# Editing a nanobody against a bacterial MscS domain-containing protein

The target, a bacterial mechanosensitive ion channel MscS domain-containing protein (possibly one domain of it): MDNRIENLSLKDLVELHDRIARRIWELEKGKLSEKLGEFQIGDRVNFQSEGKTVSGTVIRVNRKTLSVRSQEGYWYVAPWAVTKTS

The starting nanobody: QVQLQESGGGLVQAGESLRLSCAASGGTSSVPAMGWFRQAPGKEREFVASIILLFGNTYAMDFVKGRFTISRDNSKNTLYLQMNSLKPEDTAVYYCAARYLLLDLDDEEYYLYWGQGTQVTVSS

Computed backbone of the complex, before any changes:
């Protein structure tokens, strides 16, 4: 592959962009999977919604999120947005 | 990692308007695109609209075209969904999401970062 961007056609530039973005997506997906692995069903967690702290229990670990049940209802929450509690 | 927080949901009557906000924080680099999804009770989550942040290009599904507008406030790092002429079938939890790939902007698989959702309820 020619390393000089100025020498690439529009088609080649679009292809290169897609390859780079897909690689980033793959790496970030791996980080997400690792983070989700820190949780298990039954964990107590809290997170923010509408400026308020919501507390609940993890009832499922999904591919991209945690399913959390609280008094306010049922939530899909990103693993980086929650804090485990005792 | 990029963290997203939705707000602005609530109970409204049909025909009224709401504006949803999504505050983005964290992450070591800007994500190139963001979007809104929604999930009604008993239904699969569905794509609503997206924006390519650098260029401002938007894409929205036909069922909301002309009623919903996606936009961004560059100074506040905040994504918006302006919802006008709301109908009972718009009742759902609305999710903000972010992604790297610019291909297939309606494909939920490529959205890695998600907010917790905000409830919109539209009464008859």
């Amino acid at each position: 592959m020619d390393n000089r961007i100025e020498n690439l056609s529009l088609k080649d530039l679009v292809e290169l962009h897609d390859r780079i973005a897909r690689r980033i997506w793959e790496l970030e997906k791996g980080k997400l999977s690792e983070k989700l692995g820190e949780f298990q069903i039954g964990d107590r967690v809290n997170f923010q919604s509408e400026g308020k702290t919501v507390s609940g229990t993890v009832i499922r670990v999904n591919r991209k999120t945690l399913s959390v049940r609280s008094q306010e209802g049922y939530w899909y929450v990103a693993p980086w947005a929650v804090t485990k509690t005792s | 990692q990029v963290q997203l927080q939705e707000s602005g949901g609530g109970l409204v009557q049909a025909g009224e308007s709401l504006r949803l906000s999504c505050a983005a924080s964290g992450g070591t680099s800007s994500v190139p695109a963001m979007g809104w999804f929604r999930q009604a009770p008993g239904k699969e989550r569905e794509f609503v609209a997206s924006i390519i942040l650098l260029f401002g290009n938007t894409y929205a599904m036909d069922f909301v075209k002309g009623r919903f507008t996606i936009s961004r406030d560059n100074s506040k790092n905040t994504l918006y969904l302006q919802m006008n002429s709301l109908k009972p079938e718009d009742t759902a939890v609305y999710y903000c999401a972010a992604r790297y790939l610019l291909l297939d902007l309606d494909d939920e698989e490529y959205y890695l970062y998600w907010g917790q959702g905000t409830q919109v309820t539209v009464s008859s």

The site spanned a target helix bearing Ile24, Trp25 and Glu28, a loop bearing Arg63 and Lys64, and the region around Gln48, Trp75 and Trp80. The nanobody's CDR3 loop met the helix and the Lys64 loop, while its framework covered most of the rest. Residues are numbered sequentially along each chain, not by an antibody scheme.

Every structure and effect on binding described here was computed, not measured. Each step made replacements in the working design, the best so far, and was compared with it.

## Step 1: S30I/L102R/L103Q/E108F

S30I/L102R/L103Q/E108F came out ahead in the prediction and became the working design. In CDR3, Leu102 had rested against the target's His17; Arg102 instead formed a salt bridge with its Asp18, and Gln103 added a hydrogen bond to the same carboxylate. Phe108 kept the backbone bond to target Lys64, Ile30 in CDR1 made no lasting contact, and framework Gln3 lost its hydrogen bond to target Trp80. Giving Asp18 polar partners plausibly helped, though no replacement was tested alone.

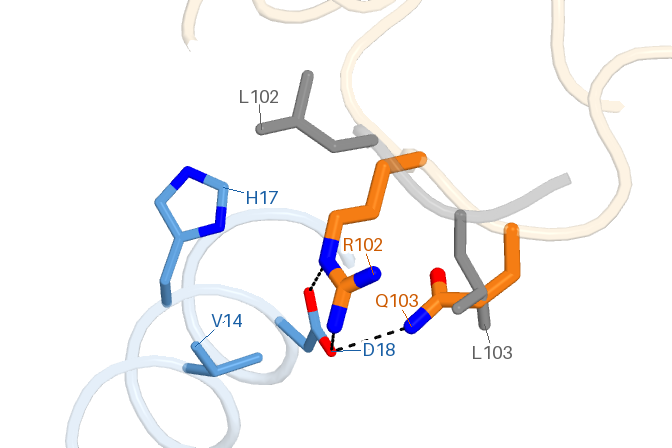
L102R and L103Q near target Val14, His17 and Asp18, with old side chains gray, new ones orange and target residues blue. Dashes in these pictures mark polar contacts in a single prediction; the text goes by what most predictions agree on, which may be fewer bonds.

## Step 2: E109S/Y110S

The predicted effect of E109S/Y110S was strongly negative. In CDR3, Glu109 had formed salt bridges with the target's Lys29 and Arg63, and Tyr110 had lain against its Trp25. The variant could not be placed reliably on the target, perhaps because serine supplies neither charge nor much nonpolar surface.

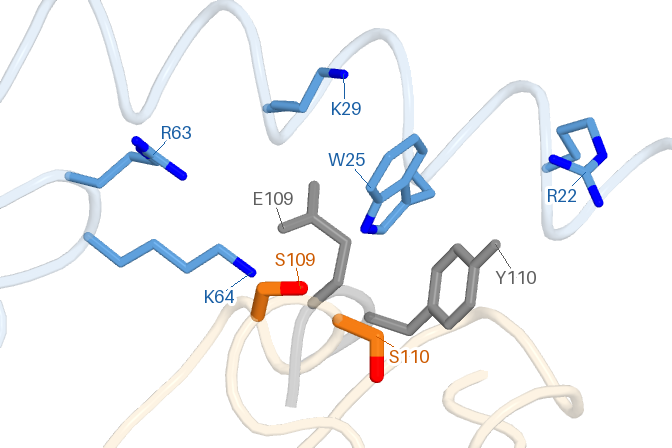
E109S and Y110S near target Trp25, Lys29 and Arg63.

## Step 3: Y110I

Y110I alone was predicted to be deleterious and was dropped. Isoleucine is hydrophobic but lacks the flat ring that had met the target's Trp25. The binding geometry became uncertain, suggesting that the ring was useful in this version of CDR3.

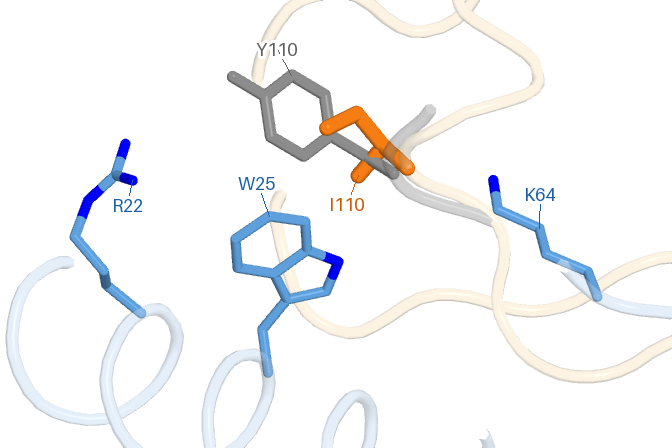
Y110I near target Arg22, Trp25 and Lys64.

## Step 4: L101R/R102Y/E109Q/Y110L

L101R/R102Y/E109Q/Y110L came out far behind in the prediction, with no dependable placement. It removed the charges that had paired with the target's Asp18, Lys29 and Arg63. It also put arginine where Leu101 had touched target Arg22 and Trp25, which may have caused repulsion.

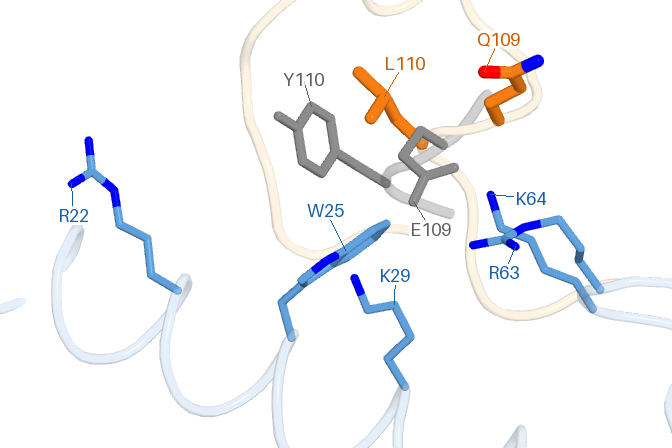
E109Q and Y110L near target Trp25, Lys29 and Arg63.

## Step 5: P32G

P32G was predicted to be beneficial and was carried forward. Neither residue at this CDR1 position held a contact with the target, but the nanobody's Ile30 now reached target Ile24. Proline restricts the backbone and glycine frees it, so the loop may have settled closer to the helix.

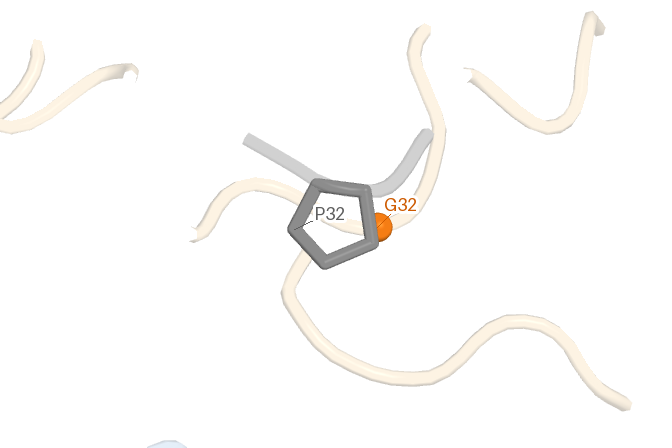
P32G, with no target residue near enough to be drawn.

## Step 6: Y100H/L101F/L112Y

For Y100H/L101F/L112Y, the predicted effect was sharply negative. These CDR3 positions had surrounded the target's Trp25, with Tyr100 also touching its Ile24 and Glu28, Leu101 its Ala21 and Arg22, and Leu112 its Glu28, Lys29 and Leu32. No reliable complex emerged; rings in place of both leucines may have crowded the helix.

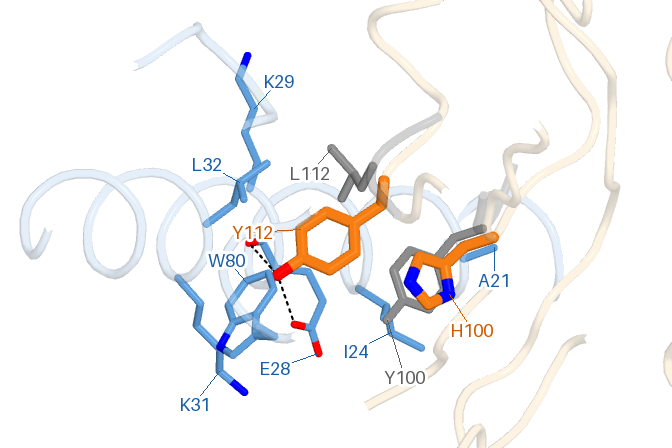
L112Y and Y100H near target Ile24, Glu28, Lys29 and Leu32.

## Step 7: Y100G/Y110N/Y113G

Y100G/Y110N/Y113G was predicted to be highly deleterious, and its position on the target was unresolved. Tyr100 and Tyr110 had flanked the target's Trp25, while Tyr113 had hydrogen-bonded to its Glu28 and leaned on its Trp80. Stripping out these rings probably cost both buried surface and loop rigidity.

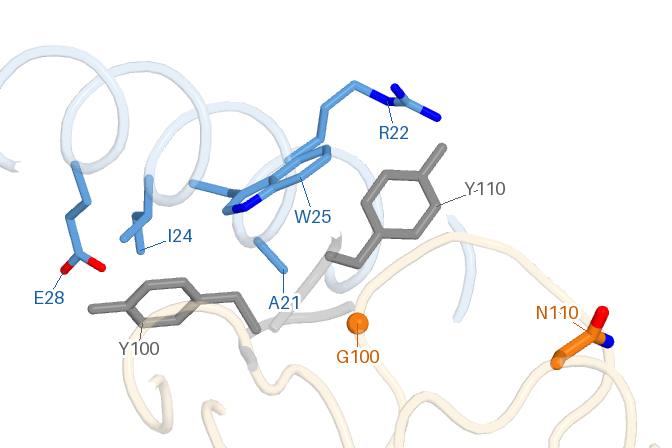
Y100G and Y110N near target Ile24, Trp25 and Glu28.

## Step 8: Y100W/L112E

Y100W/L112E fell far behind in the prediction and gave no trustworthy arrangement. Tryptophan may have been too bulky for Tyr100's place on the helix. Glutamate also brought a negative charge to where Leu112 had touched the target's acidic Glu28 and nonpolar Leu32.

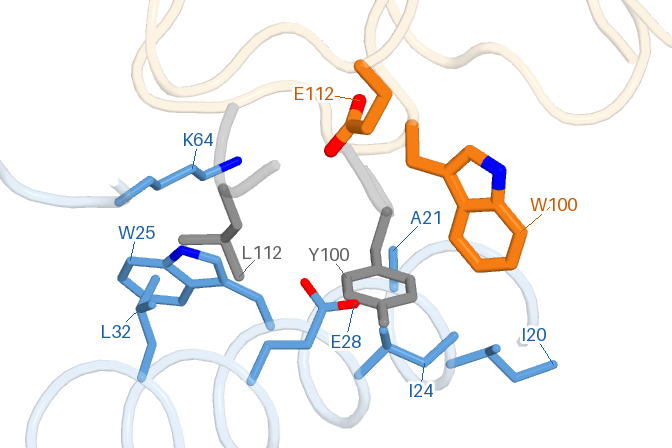
Y100W and L112E near target Trp25, Glu28 and Leu32.

## Step 9: Y110I/L112M/Y113N

The predicted effect of Y110I/L112M/Y113N was heavily negative, leaving the fit uncertain. The rings that had met the target's Trp25 and Trp80 were gone, and flexible methionine replaced branched leucine against the helix. The drop exceeded that of Y110I alone, though on a slightly different working design.

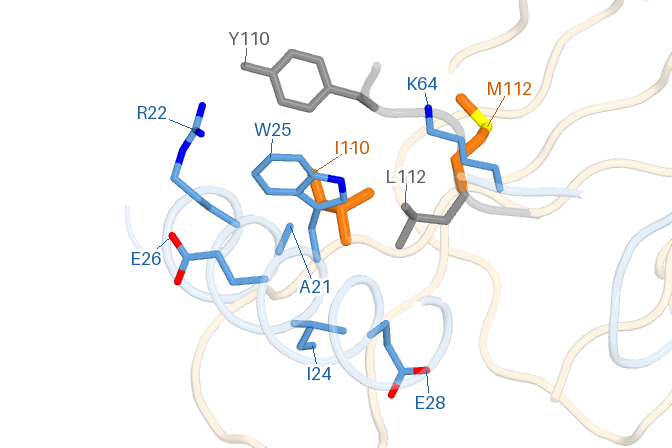
L112M and Y110I, overlaid on the earlier design's pose, near target Trp25 and Glu28.

## Step 10: Y110L/L112V

Y110L/L112V was predicted to be severely deleterious and could not be positioned with confidence. Both side chains stayed hydrophobic but shrank beside the target's Trp25, and valine may not have reached its Leu32. Shape appeared to matter as well as hydrophobicity.

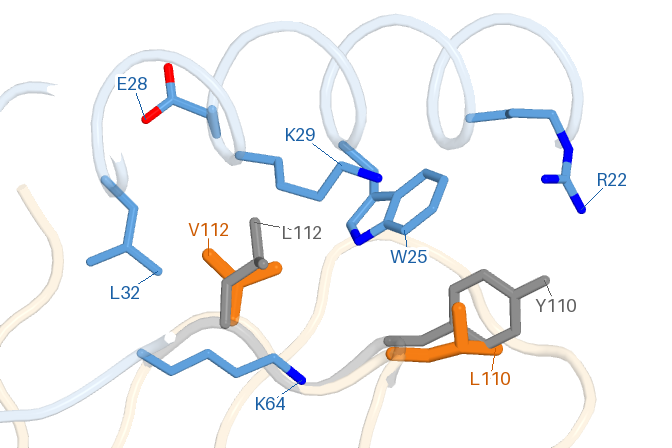
L112V and Y110L, overlaid on the earlier design's pose, near target Trp25, Lys29 and Leu32.

## Step 11: N57S/D104P/Y113H

N57S/D104P/Y113H had a positive predicted effect and became the working design. Positions 57 in CDR2 and 104 in CDR3 had no stable target contact before or after. His113 lacked Tyr113's hydrogen bond to target Glu28 and only grazed Trp80. The nanobody's Ile30 and Gln103 also lost their contacts, while its Tyr100 now hydrogen-bonded to Glu28. These contacts did not explain the gain; proline may have stiffened CDR3 in a useful shape.

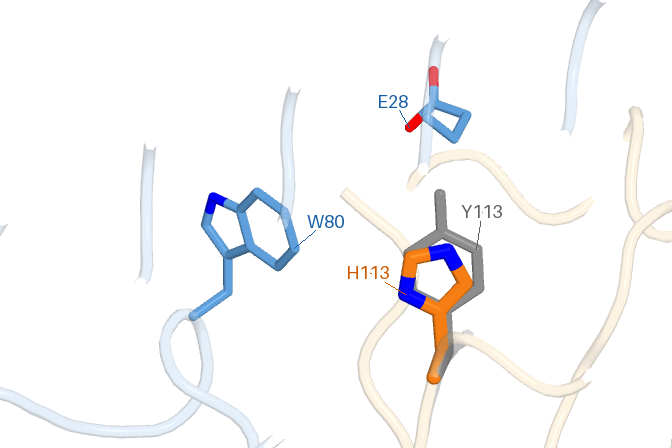
Y113H near target Glu28 and Trp80.

## Step 12: Y100F/Y110M

Y100F/Y110M came out far behind in the prediction. Phe100 still lay against the target's Ile24, Trp25 and Glu28 but had no hydroxyl to bond with Glu28, and Met110 still touched Trp25. The nanobody's Arg102 gained contact with target His17, while its Trp114 left target Thr65. The missing hydrogen bond was a plausible cause, though methionine could have contributed.

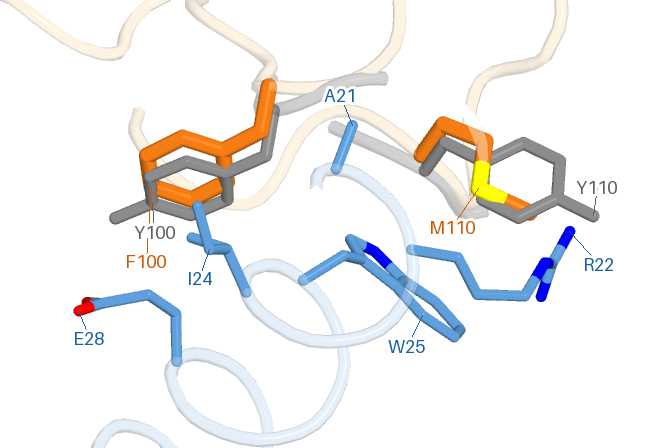
Y100F and Y110M near target Ile24, Trp25 and Glu28.

## Step 13: R99T/Y110I

R99T/Y110I was predicted to be beneficial and was kept. In CDR3, Arg99 had made no persistent target contact, whereas Thr99 brushed the target's Trp25. Ile110 traded tyrosine's packing against Trp25 for a hydrogen bond to it through the nanobody backbone. Y110I had come out behind in step 3, so its effect apparently depended on context: the smaller Thr99, or the replacements adopted in between, may have let the loop accommodate it.

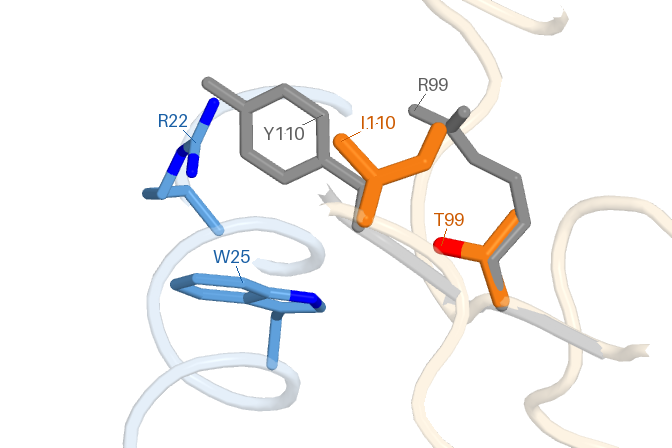
Y110I and R99T near target Arg22 and Trp25.

## Step 14: Y111V

The predicted effect of Y111V was strongly negative, with no reliable complex. Tyr111 had bonded to the target's Lys64 through its backbone, which valine also has, so that contact did not explain the result. The ring may have supported the shape of CDR3.

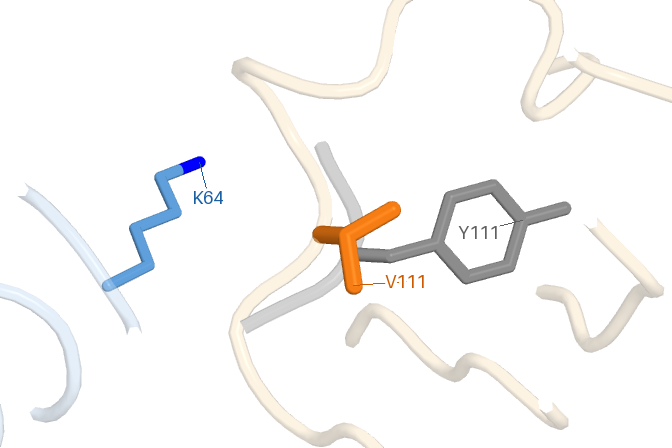
Y111V near target Lys64.

## Step 15: Y100M/L101H/R102Q/E109S

Y100M/L101H/R102Q/E109S ended far behind in the prediction and lacked a credible placement. It removed the side chains that had bonded to the target's Glu28, Asp18 and Arg63, and put polar histidine in Leu101's spot by target Trp25. Any of these changes could have contributed.

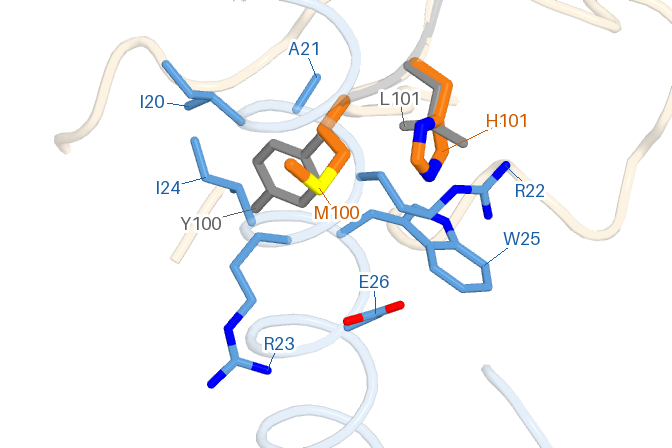
Y100M and L101H, overlaid on the earlier design's pose, near target Ala21, Ile24 and Trp25.

## Step 16: T99A/Y100M/I110V/Y111F

T99A/Y100M/I110V/Y111F was predicted to be highly deleterious, and the geometry was again uncertain. Positions 99 and 110 shrank beside the target's Trp25, and position 111, by its Lys64, lost a hydroxyl. Met100 offered neither a ring nor a hydrogen bond to target Glu28, probably the most disruptive change.

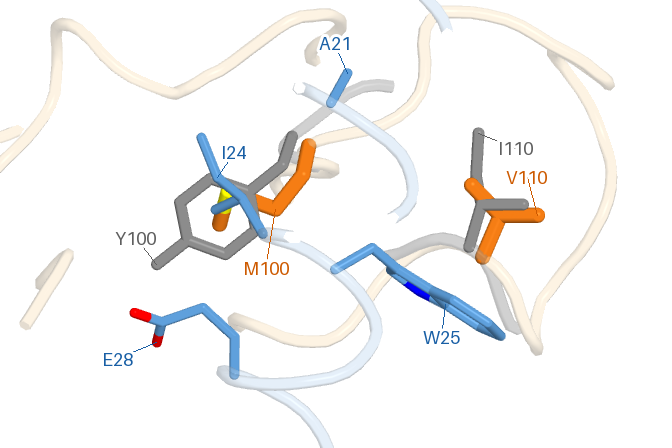
Y100M and I110V near target Ile24, Trp25 and Glu28.

## Step 17: L112K

L112K alone had a large negative predicted effect and left no well-defined fit. Leucine had nestled among the target's Trp25, Glu28, Lys29 and Leu32. Although lysine might have paired with Glu28, its charge probably suited neither the nonpolar neighbors nor Lys29.

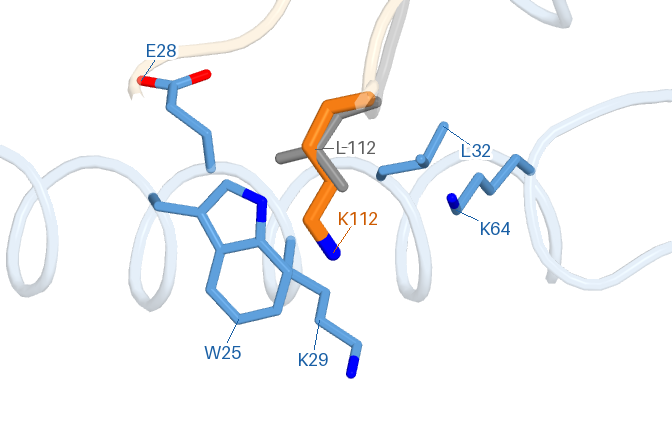
L112K, overlaid on the earlier design's pose, near target Trp25, Glu28, Lys29 and Leu32.

## Step 18: T99S/Y100R/I110V/L112V

T99S/Y100R/I110V/L112V came out far behind in the prediction. Ser99 and Val110 preserved their predecessors' contacts with the target's Trp25, and Arg100 formed a salt bridge with its Glu28, but Val112 no longer reached Glu28 or Leu32. Elsewhere, the nanobody's Phe108, His113 and Gln116 gained contacts while its Gln3 and Trp114 lost theirs. The new interactions apparently could not offset the losses, which included tyrosine's ring and leucine's reach.

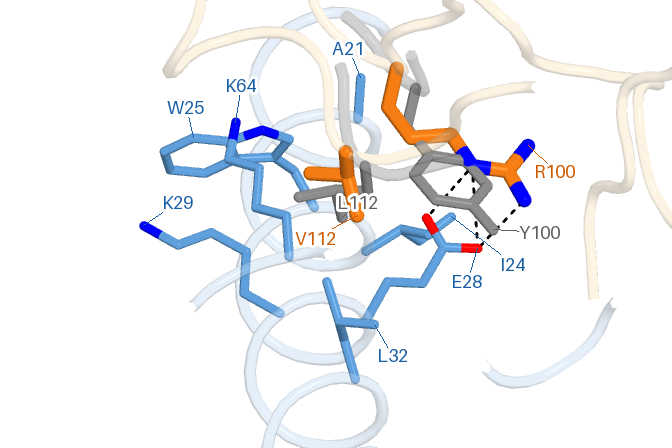
Y100R and L112V near target Trp25, Glu28 and Leu32.

## The final design

The best design overall came from step 13. It carried S30I/P32G/N57S/R99T/L102R/L103Q/D104P/E108F/Y110I/Y113H and came out far ahead of the start in the prediction, with a confidently modelled interface.

Its sequence: QVQLQESGGGLVQAGESLRLSCAASGGTSIVGAMGWFRQAPGKEREFVASIILLFGSTYAMDFVKGRFTISRDNSKNTLYLQMNSLKPEDTAVYYCAATYLRQPLDDFEIYLHWGQGTQVTVSS

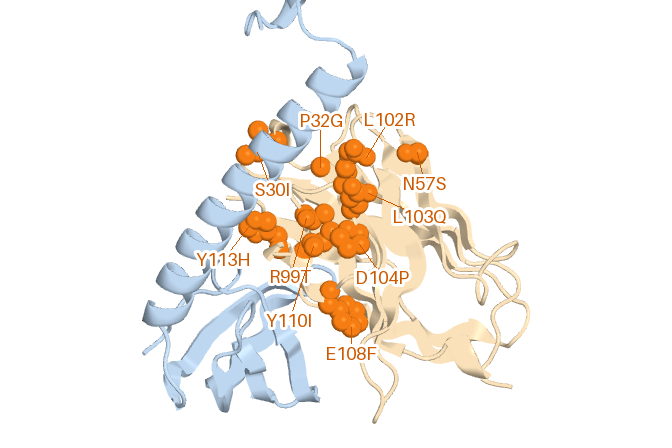
The final complex, with the target pale blue, the nanobody pale orange and side chains that differ from the start as orange spheres.

## What this target wants

The predictions favored a close fit around the target's Trp25: a tyrosine at nanobody position 100, able to bond with target Glu28, and leucines at 101 and 112. They favored complementary charges on either side, nanobody Arg102 for target Asp18 and Glu109 for Arg63. Most of these residues were changed only in combination, so their individual importance is inferred.

The favored design also kept backbone bonds from nanobody positions 108, 109 and 111 to target Lys64, with tyrosine preferred over valine at 111. Its unedited framework covered the target's Phe47 to Glu50, Trp75, Tyr76 and Trp80. Glycine was preferred to proline at nanobody position 32, and isoleucine at 110 was favored only in the later design, alongside Thr99.

The predictions argued against a charge at nanobody position 112, against exchanging Tyr100 or neutralizing Glu109, and against replacing several of the residues that grip the helix at once.